Redesigning a nanobody against D-ribose pyranase

The target is D-ribose pyranase from the Terrabacteria group: MQDRRILNPRLLAMLAGAGHTDTIVIADSGLPIAPGVEVLDLSLTPGVPSFLQTFDVVRETLAVERMILAKETEGQPLYRQLEPRLGTVRVEMVSHEEFKRLAARAKGVIRTGECTPYANIALVAGVTF

The starting nanobody, numbered sequentially along its chain, is: QVQLVESGGGSAQPGGSLRLSCAVSGSIFPIDRMGWFRQAPGKQRELVARIKREGDEINYADSVKGRFTISRDNGWNTVYLQSNSLKPEDSAVYYCNVRETDEPRDIKILYWGQGTQVTVSS

The predicted pose of the binder on its target:
Amino acid sequence: MQDRRILNPRLLAMLAGAGHTDTIVIADSGLPIAPGVEVLDLSLTPGVPSFLQTFDVVRETLAVERMILAKETEGQPLYRQLEPRLGTVRVEMVSHEEFKRLAARAKGVIRTGECTPYANIALVAGVTF
Amino acid sequence: QVQLVESGGGSAQPGGSLRLSCAVSGSIFPIDRMGWFRQAPGKQRELVARIKREGDEINYADSVKGRFTISRDNGWNTVYLQSNSLKPEDSAVYYCNVRETDEPRDIKILYWGQGTQVTVSS
């Protein structure tokens, strides 16, 4: 049974607080995050929660106008599962170094337990009207 | 703005054929990859076929090999899917997907079409 309802009140608050063009990053377990960026660490143990599980849950709540990935993500096995989940939203692929700079300016970062390297995505919040 | 216009969808009998087209306009950088995905009700979107810029790398889902042919016309930035020997399980919304490469900035940009319905009667 798939239940994508968010129970974590801090996650709800982060997503509800995202204004148009704010960036929310979903990160693997290892992405370095600059001091001063709000990080909500959901990791429990290696692999839990997974990146894809977290992506699906967040996408049910956050309106997204574009997404950003590292180009290196395309080389990981996880990408075969991620690609069809991207929907019709514009996706930009940048170097991992540029992705890290973008994450340093994010509204917030959701840390997962994902062990796959380069399993990170930036979601640029859109409007639904 | 890059726009993708899909056409060629519709209804077919089993064993029939449809030719899907997706025309890309507004691109200012080379389109290095074009492809088709599909999504049946209640299922996840899946890759159907993908073709790179010179036609030098073509990939098909196992379920369509030998029945579907992908091709592209680089002069019109158009990708085609010739879908032969159609089966009821091919019924789905088919989505065009293209990738633009901004080489000076080292950025790749993915675009999706709005989808075109293919219905094969059972």

All structures and binding effects described here are inferred by computation, not measured.

What do p.Arg99Lys and p.Lys108Ala, both in the binder's CDR3, do to the starting design? The mutant is predicted to bind better and becomes the working design. Lys99 keeps the salt bridge that arginine makes with target Glu74. Ala108 gives up packing against target Lys71 and Met93 but retains the backbone hydrogen bond to Met93, which needs no long side chain. These contacts do not explain the gain, and neither change can be credited alone.

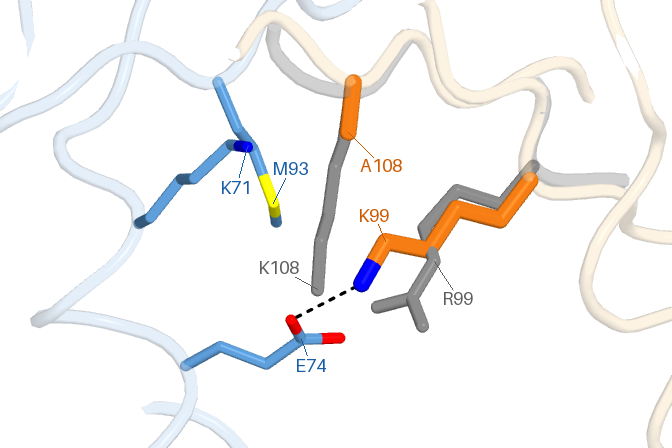
The changes p.Lys108Ala and p.Arg99Lys, with old side chains in gray, new ones in orange, and target Lys71, Glu74 and Met93 in blue. The close-ups each come from a single predicted structure, whose polar contacts are dashed; the text follows the consensus of the predictions, so the two can differ.

How does the working design respond to p.Lys99Thr, p.Asp106Ser, p.Ile109Asn and p.Tyr111Ala? The predicted effect is strongly negative. No reliable pose emerges, so only the old contacts offer clues. Binder Lys99 and Asp106 form salt bridges with target Glu74 and Lys71, respectively, and losing both charges is a plausible cause. The packing of binder Ile109 against target Arg90 may also suffer.

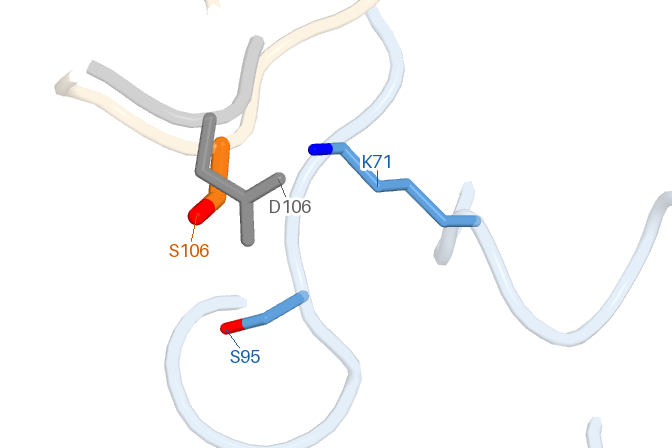
The change p.Asp106Ser beside target Lys71 and Ser95.

What about p.Lys99Tyr with p.Leu110Lys? This mutant is predicted to bind far worse, and its placement is uncertain. Tyrosine cannot supply a positive charge to target Glu74. Binder Leu110 rests against target Val91 and Met93, so lysine there would probably bring a charge onto a nonpolar patch.

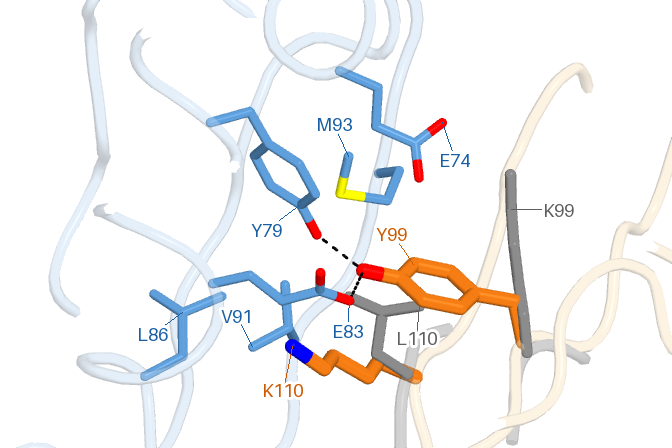
The changes p.Leu110Lys and p.Lys99Tyr among target Glu74, Tyr79, Glu83, Leu86, Val91 and Met93.

Where do p.Arg50Gly, p.Asp106Leu, p.Ile107Pro and p.Ile109Ser lead? The result is far inferior by the score, with no dependable model of the complex. The binder loses the charges that pair Arg50 with target Glu83 and Asp106 with target Lys71. Binder Ile107 only grazes the target, but proline could distort the backbone beside hydrogen-bonded Ala108, and Ser109 offers less surface to target Arg90.

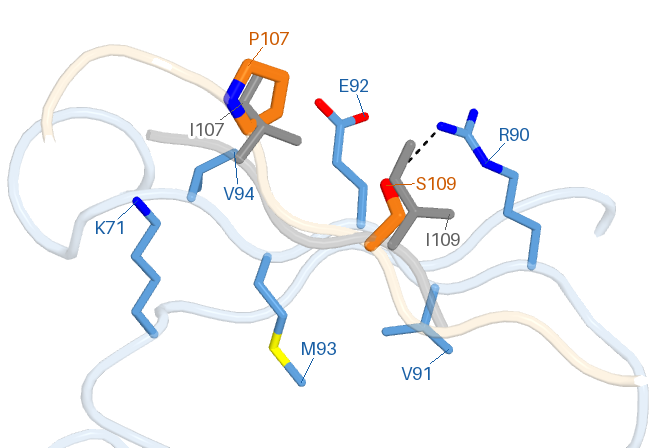
The changes p.Ile109Ser and p.Ile107Pro with target Lys71 and the strand from Arg90 to Val94.

What happens when p.Arg33Tyr in CDR1 accompanies p.Ile109Thr? Predicted binding is about the same, and the working design stays as it is. Binder Arg33 forms salt bridges with target Glu74 and Glu83, whereas Tyr33 makes a hydrogen bond to Glu74. Thr109, branched like isoleucine, still lies against target Arg90. Both changes may be neutral, or their effects may cancel.

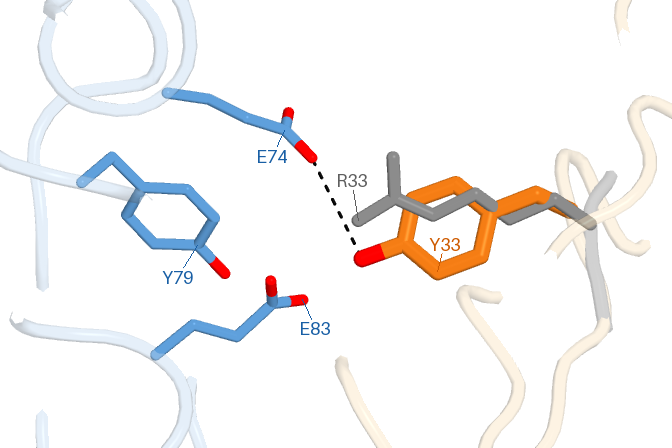
The change p.Arg33Tyr with target Glu74, Tyr79 and Glu83.

And if p.Arg33Tyr comes with p.Lys99Arg instead? The pair is predicted to destabilize the complex, and the binder cannot be placed with confidence. Arg99 pairs with target Glu74 in the starting design, so arginine can fit there. It may serve less well once the salt bridges from binder Arg33 are gone.

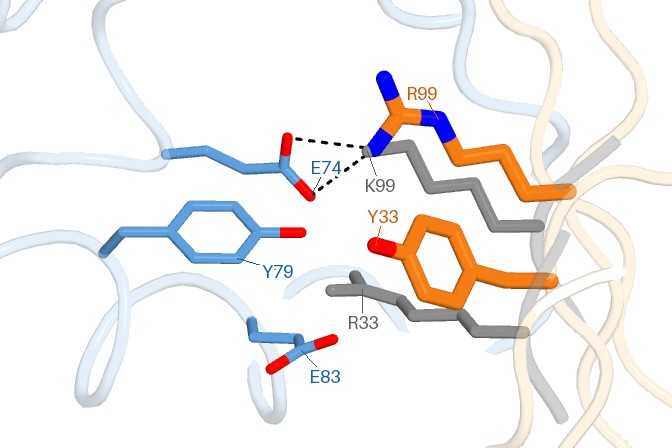
The changes p.Arg33Tyr and p.Lys99Arg near target Glu74, Tyr79 and Glu83.

How does p.Pro30Tyr fare alongside p.Ile109Thr? This mutant is superior by the score, and both changes enter the working design. Binder position 30 has no consistent target contact with either side chain, and Thr109 preserves the packing against target Arg90. Replacing proline might let CDR1 settle differently, but the contacts reveal no cause.

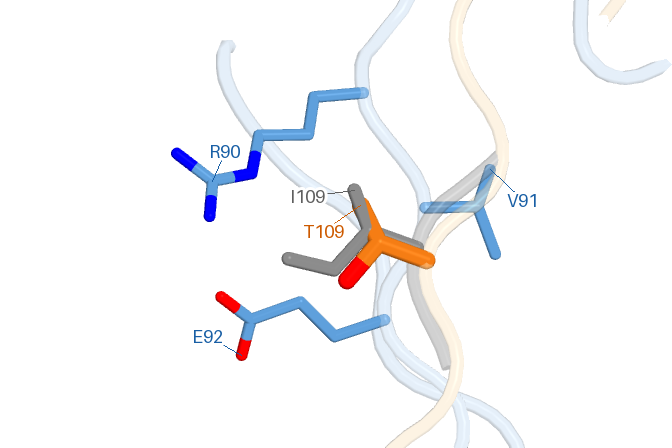
The change p.Ile109Thr beside target Arg90, Val91 and Glu92.

What follows from adding p.Arg33Tyr and p.Ile107Leu? The predicted effect is negative, so neither is kept. Tyr33 only brushes target Glu74 and Glu83, where arginine makes salt bridges, and Leu107 stays as loosely engaged as isoleucine. Binder Leu110 also stops packing against target Val91. The likely trouble is that contacts disappear with nothing to replace them.

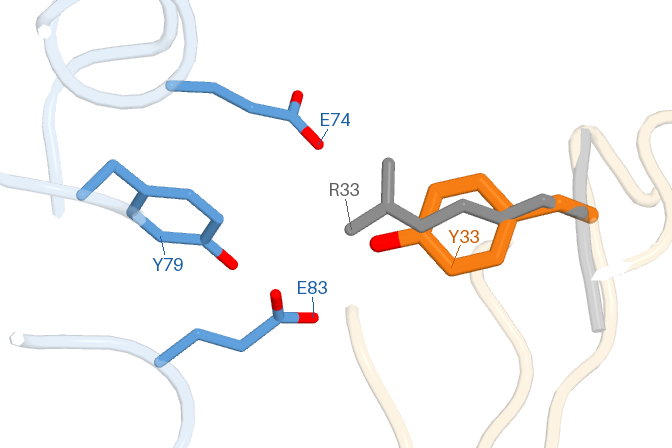
Target Glu74, Tyr79 and Glu83 around the change p.Arg33Tyr.

What if the same two changes, p.Arg33Tyr and p.Ile107Leu, come with p.Phe29His and p.Lys52Tyr? The mutant is predicted to bind far better, and all four join the working design. The binder shifts on the target. Tyr33 now hydrogen-bonds to target Tyr79 and Glu83 and rests against the latter, while Leu107 meets target Glu92. Binder Leu47 gains packing with target Arg80, and binder Asn97 a hydrogen bond to target Glu83. In exchange, binder Arg45 and Tyr95 lose contacts with target Gly87 and Thr88, and binder Asp32 approaches the like charge of target Glu74.

Neither binder position 29 nor 52 makes a lasting target contact before or after, yet they are all that separates this mutant from the previous one. One or both presumably act indirectly, perhaps by shaping the loops so that Tyr33 fits.

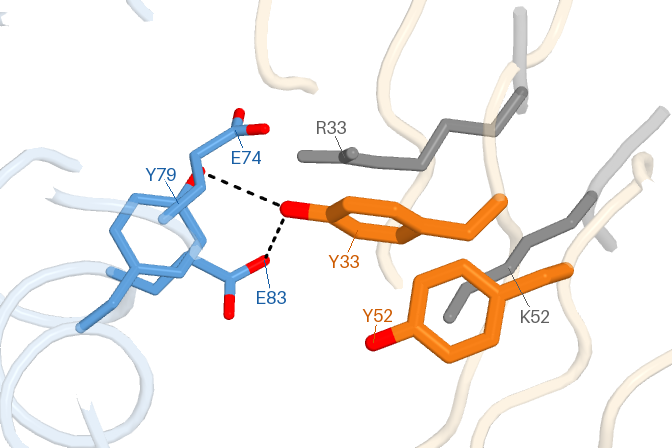
The changes p.Arg33Tyr and p.Lys52Tyr with target Glu74, Tyr79 and Glu83.

What is the effect of p.Asn59Ser with p.Tyr111Ala? They are predicted to destabilize the complex greatly. Binder Asn59 and Tyr111 touch target Arg80 and Thr88 only lightly, but the mutant adopts a different pose. Binder Tyr33 trades its hydrogen bonds to target Tyr79 and Glu83 for one to Glu74, and the binder's N-terminus reaches target Arg90. Residues with little direct contact may thus help set the orientation on which other contacts depend.

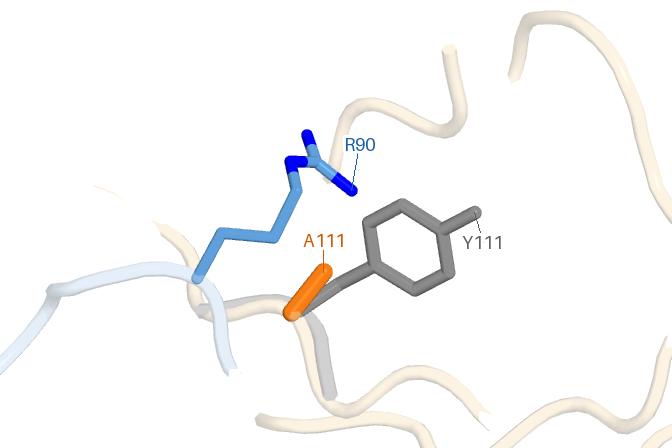
The change p.Tyr111Ala near target Arg90, with the old binder laid onto the new pose.

How do p.Tyr33Ala, p.Lys99Val, p.Leu107Trp and p.Leu110Phe work together? By the score the mutant is far inferior, and it has no trustworthy pose. Alanine cannot hydrogen-bond to target Tyr79 and Glu83 as tyrosine does, nor can valine pair with target Glu74. The larger rings may also crowd the places where binder Leu107 meets target Glu92 and binder Leu110 meets target Leu86 and Val89.

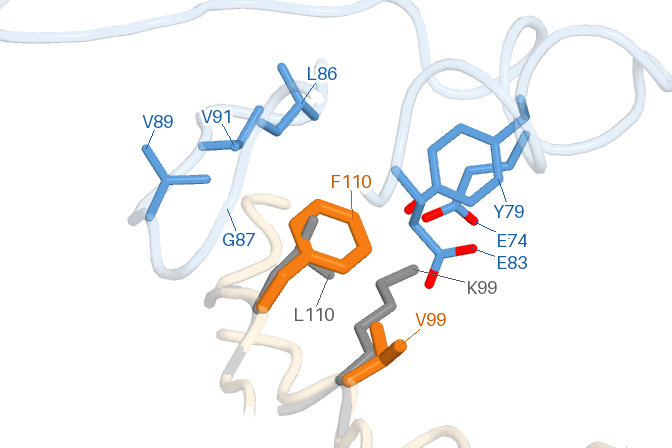
The changes p.Leu110Phe and p.Lys99Val, laid onto the earlier pose, with target residues including Glu74, Leu86 and Val89.

What comes of p.Leu107Glu and p.Ala108Ile? The mutant is predicted to bind much worse. Ile108 keeps the backbone hydrogen bond to target Val91 and adds packing against Val91 and Met93. Glu107 lies against target Arg90 and Glu92, bringing one acid near another. Elsewhere, binder Tyr33 loses its bond to target Tyr79, and binder Phe37 its packing against target Glu83. Extra contact along the target's strand may come at the expense of the fit on its helix.

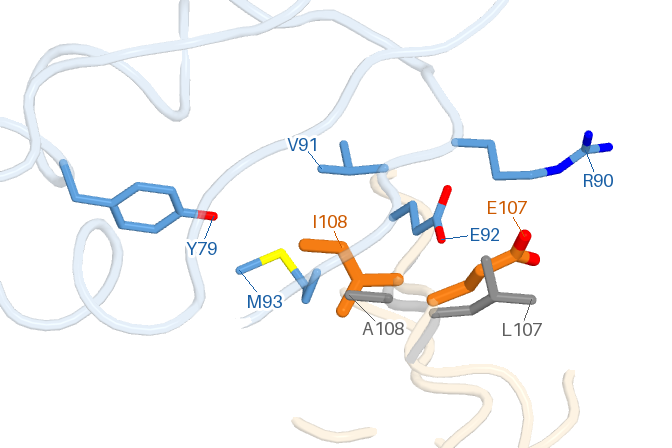
The changes p.Ala108Ile and p.Leu107Glu with target Tyr79 and Arg90 through Met93.

How does the binder take p.Arg50Thr with p.Leu110Gly? The predicted effect is large and negative, and no convincing pose is found. Threonine cannot form the salt bridge to target Glu83. Glycine has no side chain to cover target Leu86 and Val89, and its flexibility may loosen the backbone pairing with Val89. Either loss could dominate.

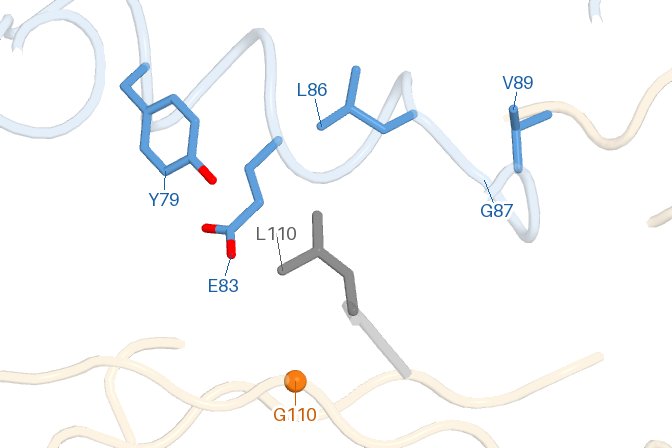
The change p.Leu110Gly among target Tyr79, Glu83, Leu86, Gly87 and Val89.

What do p.Asn97Lys, p.Asp106Asn, p.Ala108Pro and p.Leu110Pro bring? They are predicted to destabilize the complex severely, leaving its arrangement unclear. In the working design, binder Asp106, Ala108 and Leu110 pair backbone to backbone with target Met93, Val91 and Val89. Proline lacks an amide hydrogen and suits such pairing poorly. The other changes put at risk the hydrogen bond to target Glu83 and remove the charge facing target Lys71.

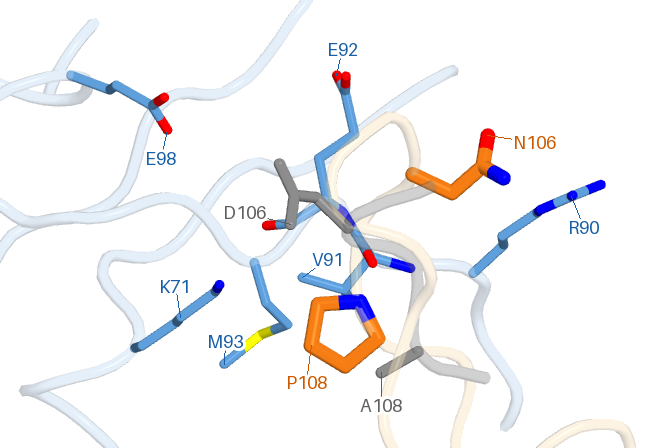
The changes p.Asp106Asn and p.Ala108Pro, laid onto the earlier pose, with target Lys71, Arg90 through Met93, and Glu98.

Where does p.Arg50Gln with p.Asp106Glu leave the design? It is predicted to bind far worse, without a settled pose. Glutamine is polar but offers no charge to target Glu83. Glu106 keeps its charge, though its extra length might suit target Lys71 less well or bring it nearer the acidic target Glu98. The two effects cannot be separated.

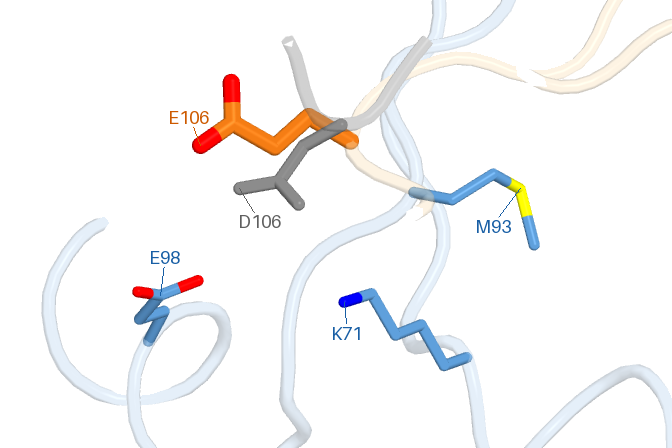
The change p.Asp106Glu, laid onto the earlier pose, with target Lys71, Met93 and Glu98.

What results from p.Tyr33Val with p.Ala108Ile? The mutant is markedly inferior by the score. Val33 makes no steady contact where tyrosine engages target Tyr79 and Glu83, and binder Leu47 and Asn97 lose their contacts with target Arg80 and Glu83. Ile108 again keeps its backbone bond and reaches target Met93, which apparently cannot offset the losses on the helix.

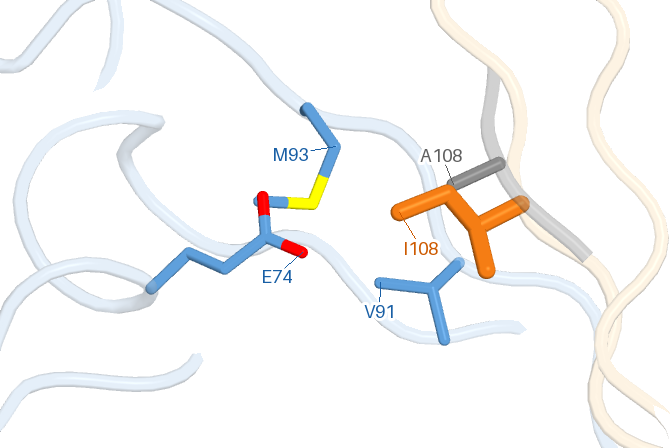
The change p.Ala108Ile with target Glu74, Val91 and Met93.

The best design overall, predicted to bind far better than the start, carries p.Phe29His, p.Pro30Tyr, p.Arg33Tyr, p.Lys52Tyr, p.Arg99Lys, p.Ile107Leu, p.Lys108Ala and p.Ile109Thr: QVQLVESGGGSAQPGGSLRLSCAVSGSIHYIDYMGWFRQAPGKQRELVARIYREGDEINYADSVKGRFTISRDNGWNTVYLQSNSLKPEDSAVYYCNVKETDEPRDLATLYWGQGTQVTVSS

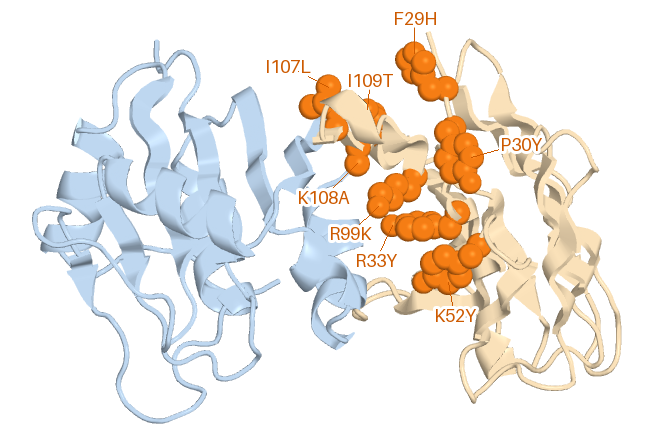
The whole final complex, with the target in pale blue, the binder in pale orange and side chains that differ from the start as orange spheres.

The predictions favor a binder that engages both the target's acidic helical surface and the neighboring strand. On the helical side, they favor arginine at binder position 50 for target Glu83, a positive charge at binder 99 for target Glu74, and hydrogen bonds from binder Tyr33 and Asn97. Tyrosine at 33 accompanies a gain only when binder His29 and Tyr52 are present, so these are best kept together. Binder framework residues Phe37, Arg45, Leu47 and Trp112 add packing between target Arg80 and Gly87.

Along the strand, the predictions favor a CDR3 whose backbone can pair with the target's, with aspartate at binder 106 for target Lys71, leucine at binder 107, a small alanine at 108, and leucine at 110 for target Leu86 and Val89. They disfavor mutants that remove the salt-bridging charges at binder 50, 99 or 106, put proline in the pairing segment, place isoleucine at 108, replace Leu110 or trim Tyr111 to alanine. Because every mutant combines changes, these preferences are inferred from combinations and are less certain for any one position.